# Reading a Nanobody Interface on a LysM Domain Protein

The target is a LysM peptidoglycan-binding domain-containing protein from Anaerolineae. LysM domains are small modules that recognize the sugar chains of bacterial cell walls.

Target sequence: MTQKDPFREAREKIRRQQEARKNQESTRQHDAAVKAQKELMDRRLAAARAKAAQRAKEEQIAQEKATLPVEYTVQPGDSLSAIALKFYGNAAYWEVIYQANRKRIGNNPSLIQVGQVLTIPKLD

The binder is a nanobody, a single antibody domain that makes contact mainly through its loops, the CDRs. Starting sequence: QVQLQESGGGLVQAGGSLRLSCAASGSVSSINNMGWYRQAPGKQRELVAVIFTGSSYRADSVKGRFTISRDNAKNTVYLQMDSLRPEDTAVYYCNAGDKRDPYKKYWGQGTQVTVSS

Modelled complex:
């Protein structure tokens, strides 16, 4: 009687295997959901940091614009476009600096010299 | 290749007003900024006004009298000139700056503005 039902043992083994498969699938679904949530949170955090960094840059440029006009001494490696990027946040403003300093710079805006003092004008 | 077509120049009495227009065509996506220069006889060409995204600049000699504006949908820049004086007499040139090369500029053919006293 004790071991004369081999079909009972086979049926219990199948039942245990089915329960193990269900538990594995539940764990994989949970792990996938946790990973997906983490990836979403990481993307949202990265986007928030990029926005904050951009806002901080814009606030710094606005503060520097509020101190204009200023006198700036040309440094090694400067160009009018690099100076415009520094003070206005946009290299295309180089022509504003050039017009304000036309007599000092002369006819070629690319020929600024280290040690030249340029007026950086206030924008409208 | 960018083409600039100016219009609106002419003869006006001192104290009067004039509006210049400059329409851009061709590769307009290459344009970063648009503006106006002027050249009076015997003088060097000078910046009058320039407009960028979110900012503009006007020469001191025209502040309070001239206004620059842009219609992005039409790729057109305008110069509203009020309280005109005889010393504003010049050829006015539209110009556009390139996005990739800040020193590359596109120019219109110029339009004459004459202010009589």
């Amino acid at each position: 009687m004790t071991q004369k039902d081999p079909f009972r043992e086979a049926r219990e083994k199948i039942r245990r295997q089915q329960e193990a498969r269900k538990n594995q699938e539940s764990t994989r679904q949970h792990d996938a959901a946790v990973k997906a949530q983490k990836e979403l949170m990481d993307r949202r955090l990265a986007a928030a940091r990029a926005k904050a960094a951009q806002r901080a840059k814009e606030e710094q440029i606005a503060q520097e614009k509020a101190t204009l006009p200023v006198e700036y001494t040309v440094q090694p490696g400067d160009s009018l476009s690099a100076i415009a990027l520094k003070f206005y946040g946009n290299a295309a403003y180089w022509e504003v600096i050039y017009q304000a300093n036309r007599k000092r710079i002369g006819n070629n805006p690319s020929l600024i010299q280290v040690g030249q003092v340029l007026t950086i004008p206030k924008l409208d | 290749q960018v083409q600039l077509q100016e219009s609106g120049g002419g003869l006006v009495q001192a104290g009067g007003s004039l509006r210049l227009s400059c329409a851009a065509s061709g590769s307009v996506s290459s344009i970063n900024n648009m503006g106006w220069y002027r050249q009076a006889p015997g003088k060097q060409r000078e910046l009058v006004a320039v407009i960028f995204t979110g900012s503009s600049y006007r020469a001191d000699s025209v502040k309070g009298r001239f206004t620059i504006s842009r219609d992005n949908a039409k790729n057109t820049v305008y110069l509203q000139m009020d309280s005109l004086r005889p010393e504003d007499t010049a050829v006015y040139y539209c110009n556009a700056g390139d996005k990739r090369d800040p020193y590359k500029k596109y120019w219109g053919q110029g339009t004459q503005v004459t202010v009589s006293s």

Both chains are numbered sequentially from their first residue as shown, not by an antibody scheme. The site on the target combines a helical face (L80, S81, W94, E95, V96, Q99) with two loop stretches, N90 to Y93 and P121 to D124. In the starting design, the binder's CDR2 covers Y93, V96 and the D124 end, while its CDR3 reaches L80, S81, W94 and E95. Structures and changes in binding alike are computed here, not measured in a laboratory. Each variant is compared with the current lead, which at first is the starting design.

## CDR2 position 50 and CDR3 position 102

What does V50Q/P102V do, one mutation in CDR2 and one in CDR3? The calculation is neutral on this variant, so the current lead stays. V50 makes only slight contact with the target's E95 and V96, whereas Q50 hydrogen-bonds to E95. P102 rests on the target's S81; V102 sits against A91, A92 and W94 instead, and its backbone keeps the hydrogen bond to W94. The new contacts look helpful, yet they bring no predicted gain, and the contacts don't explain why.

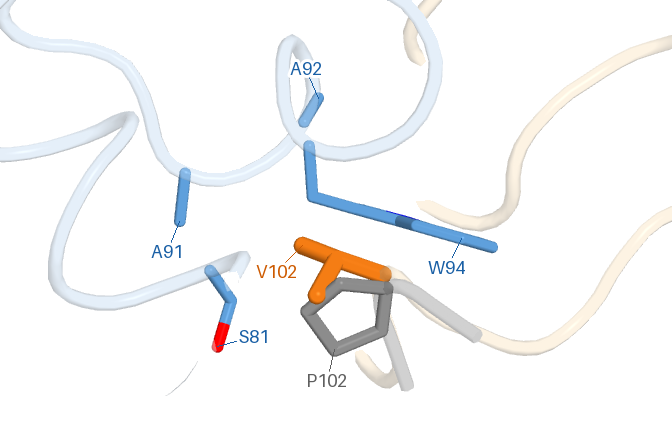
Close-up of P102V with the target's S81, A91, A92 and W94; the old side chain is gray, the new one orange and the target's residues blue. The close-ups each come from a single predicted structure, whose polar contacts are dashed; the description keeps to bonds found in a majority of the models.

## CDR2 position 58 and the target's D124

How does the lead respond to R58T/Y103R, which alters CDR2 and CDR3 together? This variant is strongly disfavored by the calculation, and the lead is unchanged. R58 forms a salt bridge with the target's D124, and Y103 lies against S81, W94 and P109 while hydrogen-bonding to the backbone of L80 and S81. Neither new residue is placed reliably in the model. Threonine has no charge to offer D124, which may contribute, but the pair cannot be separated here.

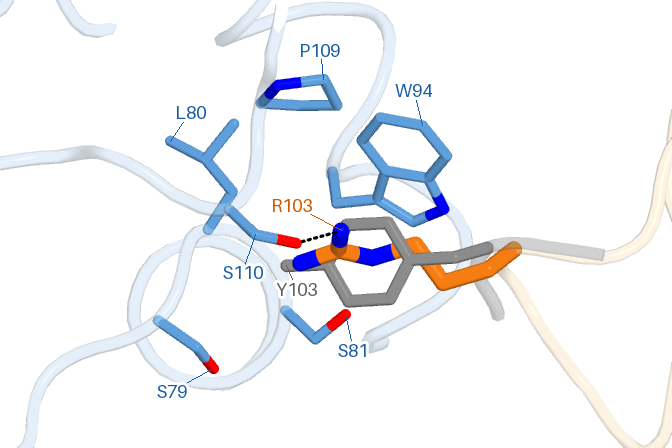
Close-up of Y103R with the target's S79, L80, S81, W94, P109 and S110.

What if position 58 changes alone, as R58L? Affinity is expected to drop sharply, and the lead stands. R58 pairs its positive charge with the target's negative D124 and adds a backbone hydrogen bond to the same residue. Leucine is uncharged and cannot form the salt bridge, which probably accounts for much of the loss; the model gives it no dependable position.

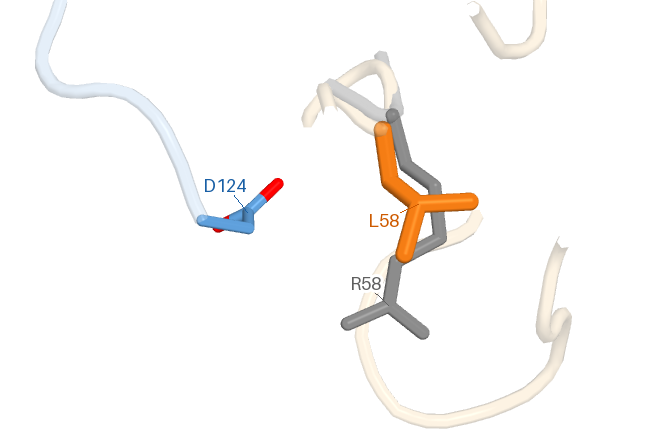
Close-up of R58L with the target's D124.

## CDR2 and the target's Y93

Can CDR2 accept V50G/S55P? The calculation disfavors this variant by a wide margin, so it is not carried forward. S55 touches the target's Y93 and hydrogen-bonds to it, while V50 has only light contact with E95 and V96. Proline lacks the serine hydroxyl, a plausible part of the problem, though glycine also removes a side chain and the two effects are mixed. Both new residues are left without a trustworthy placement.

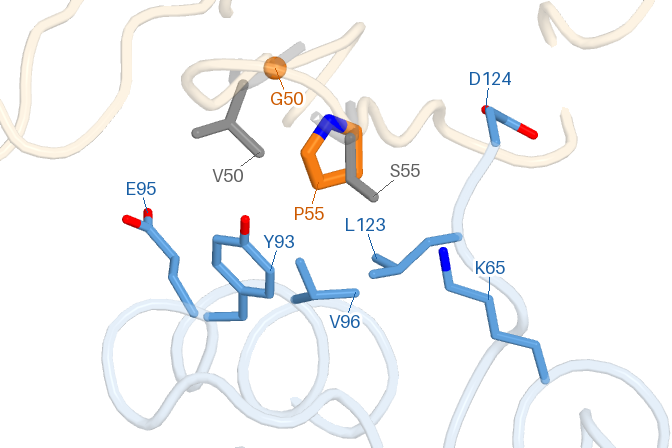
Close-up of S55P and V50G with the target's K65, Y93, E95, V96, L123 and D124.

Would an aromatic side chain do better there, as in S55F? This variant, too, is expected to reduce affinity greatly, and the lead remains. The serine it replaces is small and hydrogen-bonds to the target's Y93. Phenylalanine is much larger and has no hydroxyl, so a lost hydrogen bond and crowding are both likely causes. Its position in the model is uncertain.

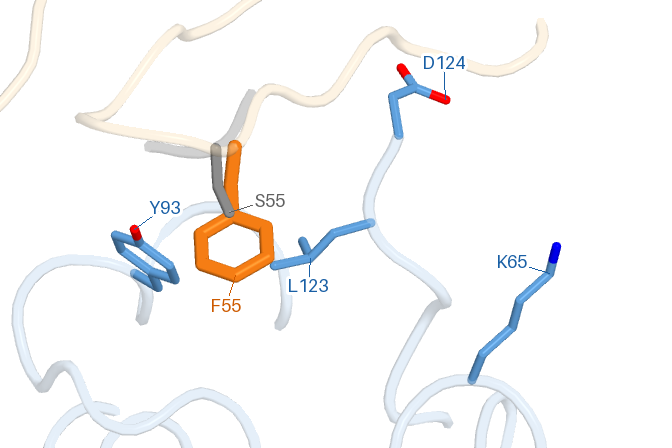
Close-up of S55F with the target's K65, Y93, L123 and D124.

What about F52L/S56K, on either side of that region? It is heavily disfavored by the calculation, and the lead is kept. F52 lies against the target's A92 and Y93; S56 shares a backbone-to-backbone hydrogen bond with D124. On charge alone, a lysine near D124 might seem attractive, so the contacts don't explain the result. Neither new side chain is confidently located, and the loss cannot be assigned to one mutation.

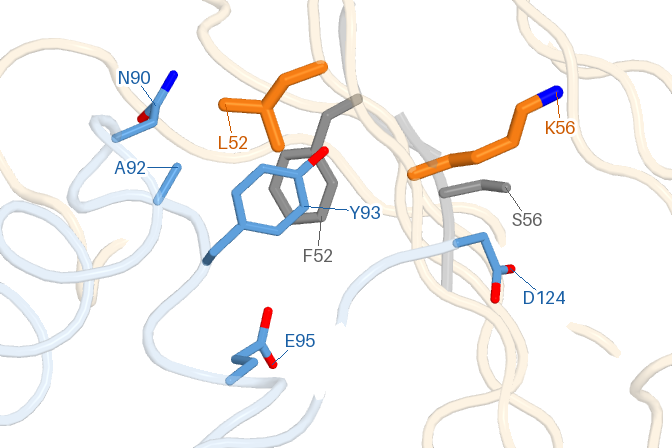
Close-up of F52L and S56K with the target's N90, A92, Y93, E95 and D124.

## CDR3 position 103 and the target's L80 to S81

Is Y103 replaceable by a smaller polar residue, as in Y103N? By the calculation, this variant is much worse, and the lead holds. Y103 rests on the target's S81, W94 and P109, and its side chain hydrogen-bonds to the backbone of L80 and S81. Asparagine can still hydrogen-bond but has no aromatic ring to set against W94, which likely matters. The model does not settle on a position for it.

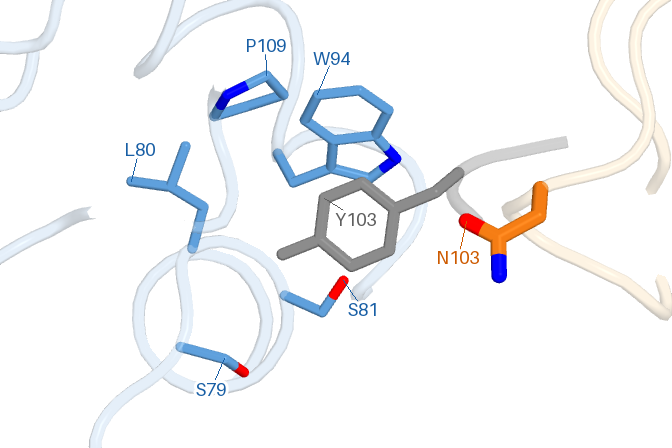
Close-up of Y103N with the target's S79, L80, S81, W94 and P109.

## CDR2 position 57 and the target's V96 to L123

What happens with Y57F/R58N, two neighbors in CDR2? A large loss of affinity is expected, and the variant is set aside. Y57 sits on the target's V96, P121 and L123, and R58 holds the salt bridge with D124. Phenylalanine keeps an aromatic ring, while asparagine gives up the positive charge, so the second mutation is the likelier culprit; this variant alone cannot prove it. Both residues lack a reliable modelled position.

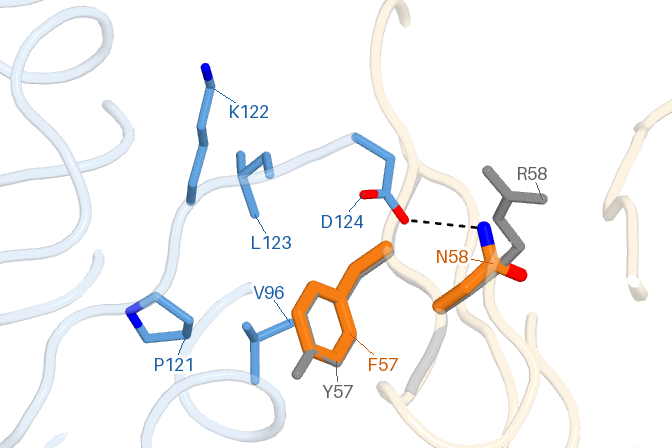
Close-up of Y57F and R58N with the target's V96, P121, K122, L123 and D124.

Does a greasy but non-aromatic side chain serve at this position, as in Y57I? The calculation says no, emphatically, and the lead is retained. The tyrosine covers the target's V96, P121 and L123. Isoleucine is nonpolar too, so greasiness alone seems insufficient; the missing aromatic ring is a reasonable explanation. No firm placement emerges for it.

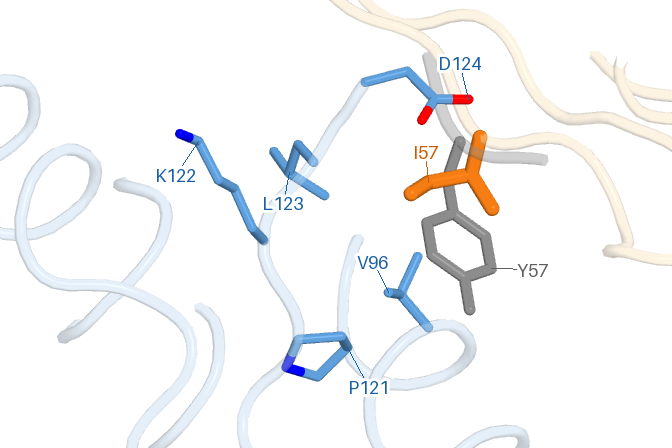
Close-up of Y57I with the target's V96, P121, K122, L123 and D124.

And T53Q/Y57V? This variant is again strongly disfavored, leaving the lead in place. T53 only grazes the target's Y93, whereas Y57 has the broader contact with V96, P121 and L123. Valine is smaller than tyrosine and has no ring, which probably hurts, though T53Q could contribute as well. The model is unsure where either new residue goes.

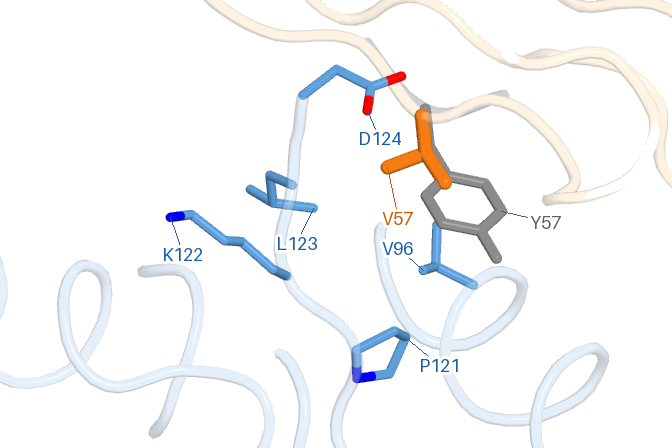
Close-up of Y57V with the target's V96, P121, K122, L123 and D124.

## CDR3 position 102, CDR2 position 52 and the target's A91 to W94

What does P102I do in CDR3? It is favored by the calculation and becomes the current lead. P102 touches the target's S81; I102 moves onto A91, A92 and W94, and the backbone hydrogen bond to W94 survives. Elsewhere, the binder's Y37 now meets E95 and Y103 gains a hydrogen bond to S81. A larger nonpolar side chain probably suits this largely nonpolar patch.

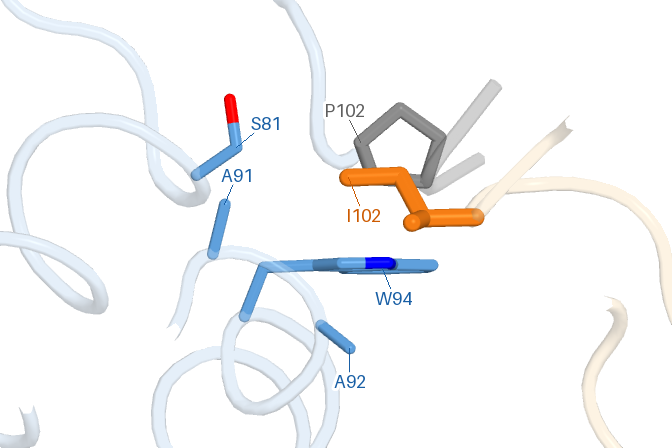
Close-up of P102I with the target's S81, A91, A92 and W94.

Can the new lead carry a charge in CDR2, as F52R? Affinity is expected to fall steeply, and the lead is unaltered. F52 contacts the target's A92 and Y93. Arginine places a positive charge where the contact was mainly nonpolar, with no acidic partner among those residues, a likely reason for the loss. Its modelled position is not dependable.

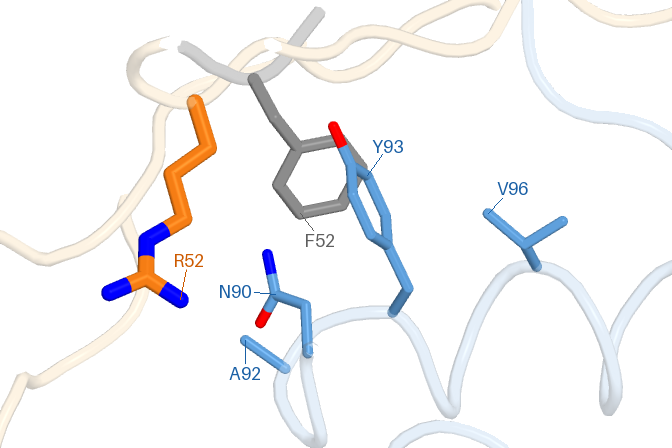
Close-up of F52R with the target's N90, A92, Y93 and V96.

How does I102Y/K105R fare in CDR3? Poorly: the calculation disfavors it by a large margin, and I102 and K105 stay. I102 rests on the target's A91, A92 and W94, and K105 forms a salt bridge with E95. Arginine keeps the positive charge, so charge does not explain the result; tyrosine's bulk may, but the mutations were not tested apart. Neither residue is placed with confidence.

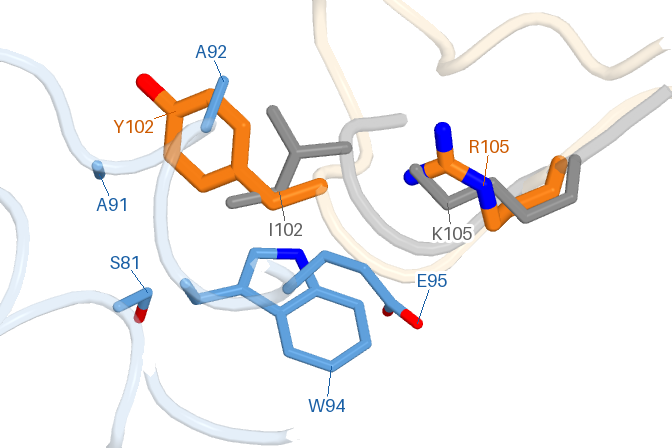
Close-up of I102Y and K105R with the target's S81, A91, A92, W94 and E95.

What follows from F52V/I102V, which trims both positions? This variant is expected to enhance affinity and is the new current lead. V52 touches the target's N90 and Y93 in place of A92 and Y93. V102 keeps W94 and the backbone hydrogen bond but gives up A91 and A92. Meanwhile the binder's N33 reaches A92 and hydrogen-bonds to E95, and L47 also meets E95, while Y37 loses Q99 and Y57 loses P121. Smaller side chains may make room for these new contacts, but the gain belongs to the pair.

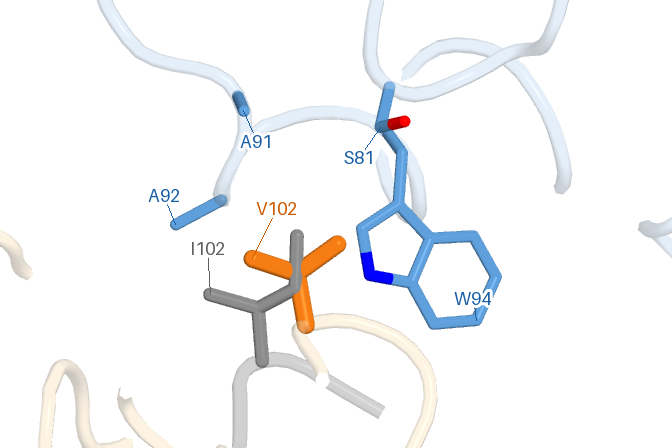
Close-up of I102V with the target's S81, A91, A92 and W94.

Does the hydroxyl of Y57 matter in this lead, as Y57F asks? Apparently not: the predicted affinity is essentially unchanged, and the lead keeps its tyrosine. Both residues lie against the target's V96 and L123. The ring is common to both, so the hydroxyl seems to add little.

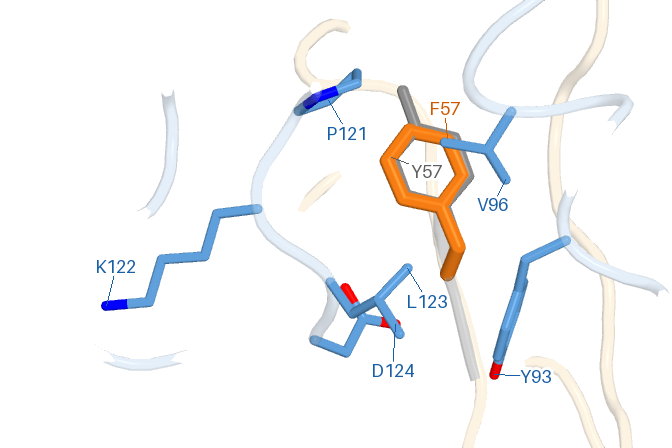
Close-up of Y57F with the target's Y93, V96, P121, K122, L123 and D124.

The overall best is therefore the variant carrying F52V and P102V relative to the starting design. The calculation favors it over that start by a large margin, with moderate confidence in the modelled interface. Final sequence: QVQLQESGGGLVQAGGSLRLSCAASGSVSSINNMGWYRQAPGKQRELVAVIVTGSSYRADSVKGRFTISRDNAKNTVYLQMDSLRPEDTAVYYCNAGDKRDVYKKYWGQGTQVTVSS

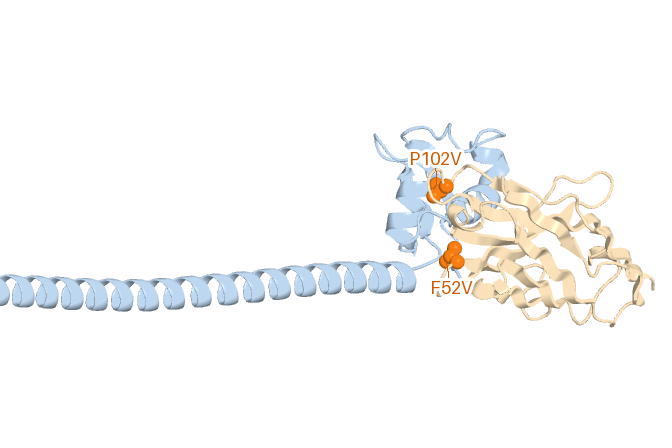
The whole final complex, with the target pale blue, the binder pale orange and the side chains that differ from the start as orange spheres.

## What this target wants from a binder

The predictions favor a positive charge at position 58, facing the target's D124: every variant without it is strongly disfavored, and R58L shows this alone. At 57 they favor an aromatic ring over V96 and L123, with or without a hydroxyl; isoleucine fails alone, and valine fails alongside T53Q. Position 103 also appears to need tyrosine, against S81 and W94, since asparagine fails alone and arginine fails in a pair. Position 55 favors a small side chain with a hydroxyl, beside Y93.

At 102, a modest nonpolar side chain suits the W94 region: isoleucine improves on proline, and valine appears in the best design. Tyrosine there is doubtful, having been tried only with K105R. At 52, valine works alongside V102, arginine should be avoided, and leucine remains unresolved because it came with S56K. The salt bridge from K105 to E95 is worth keeping, though no variant tests it alone.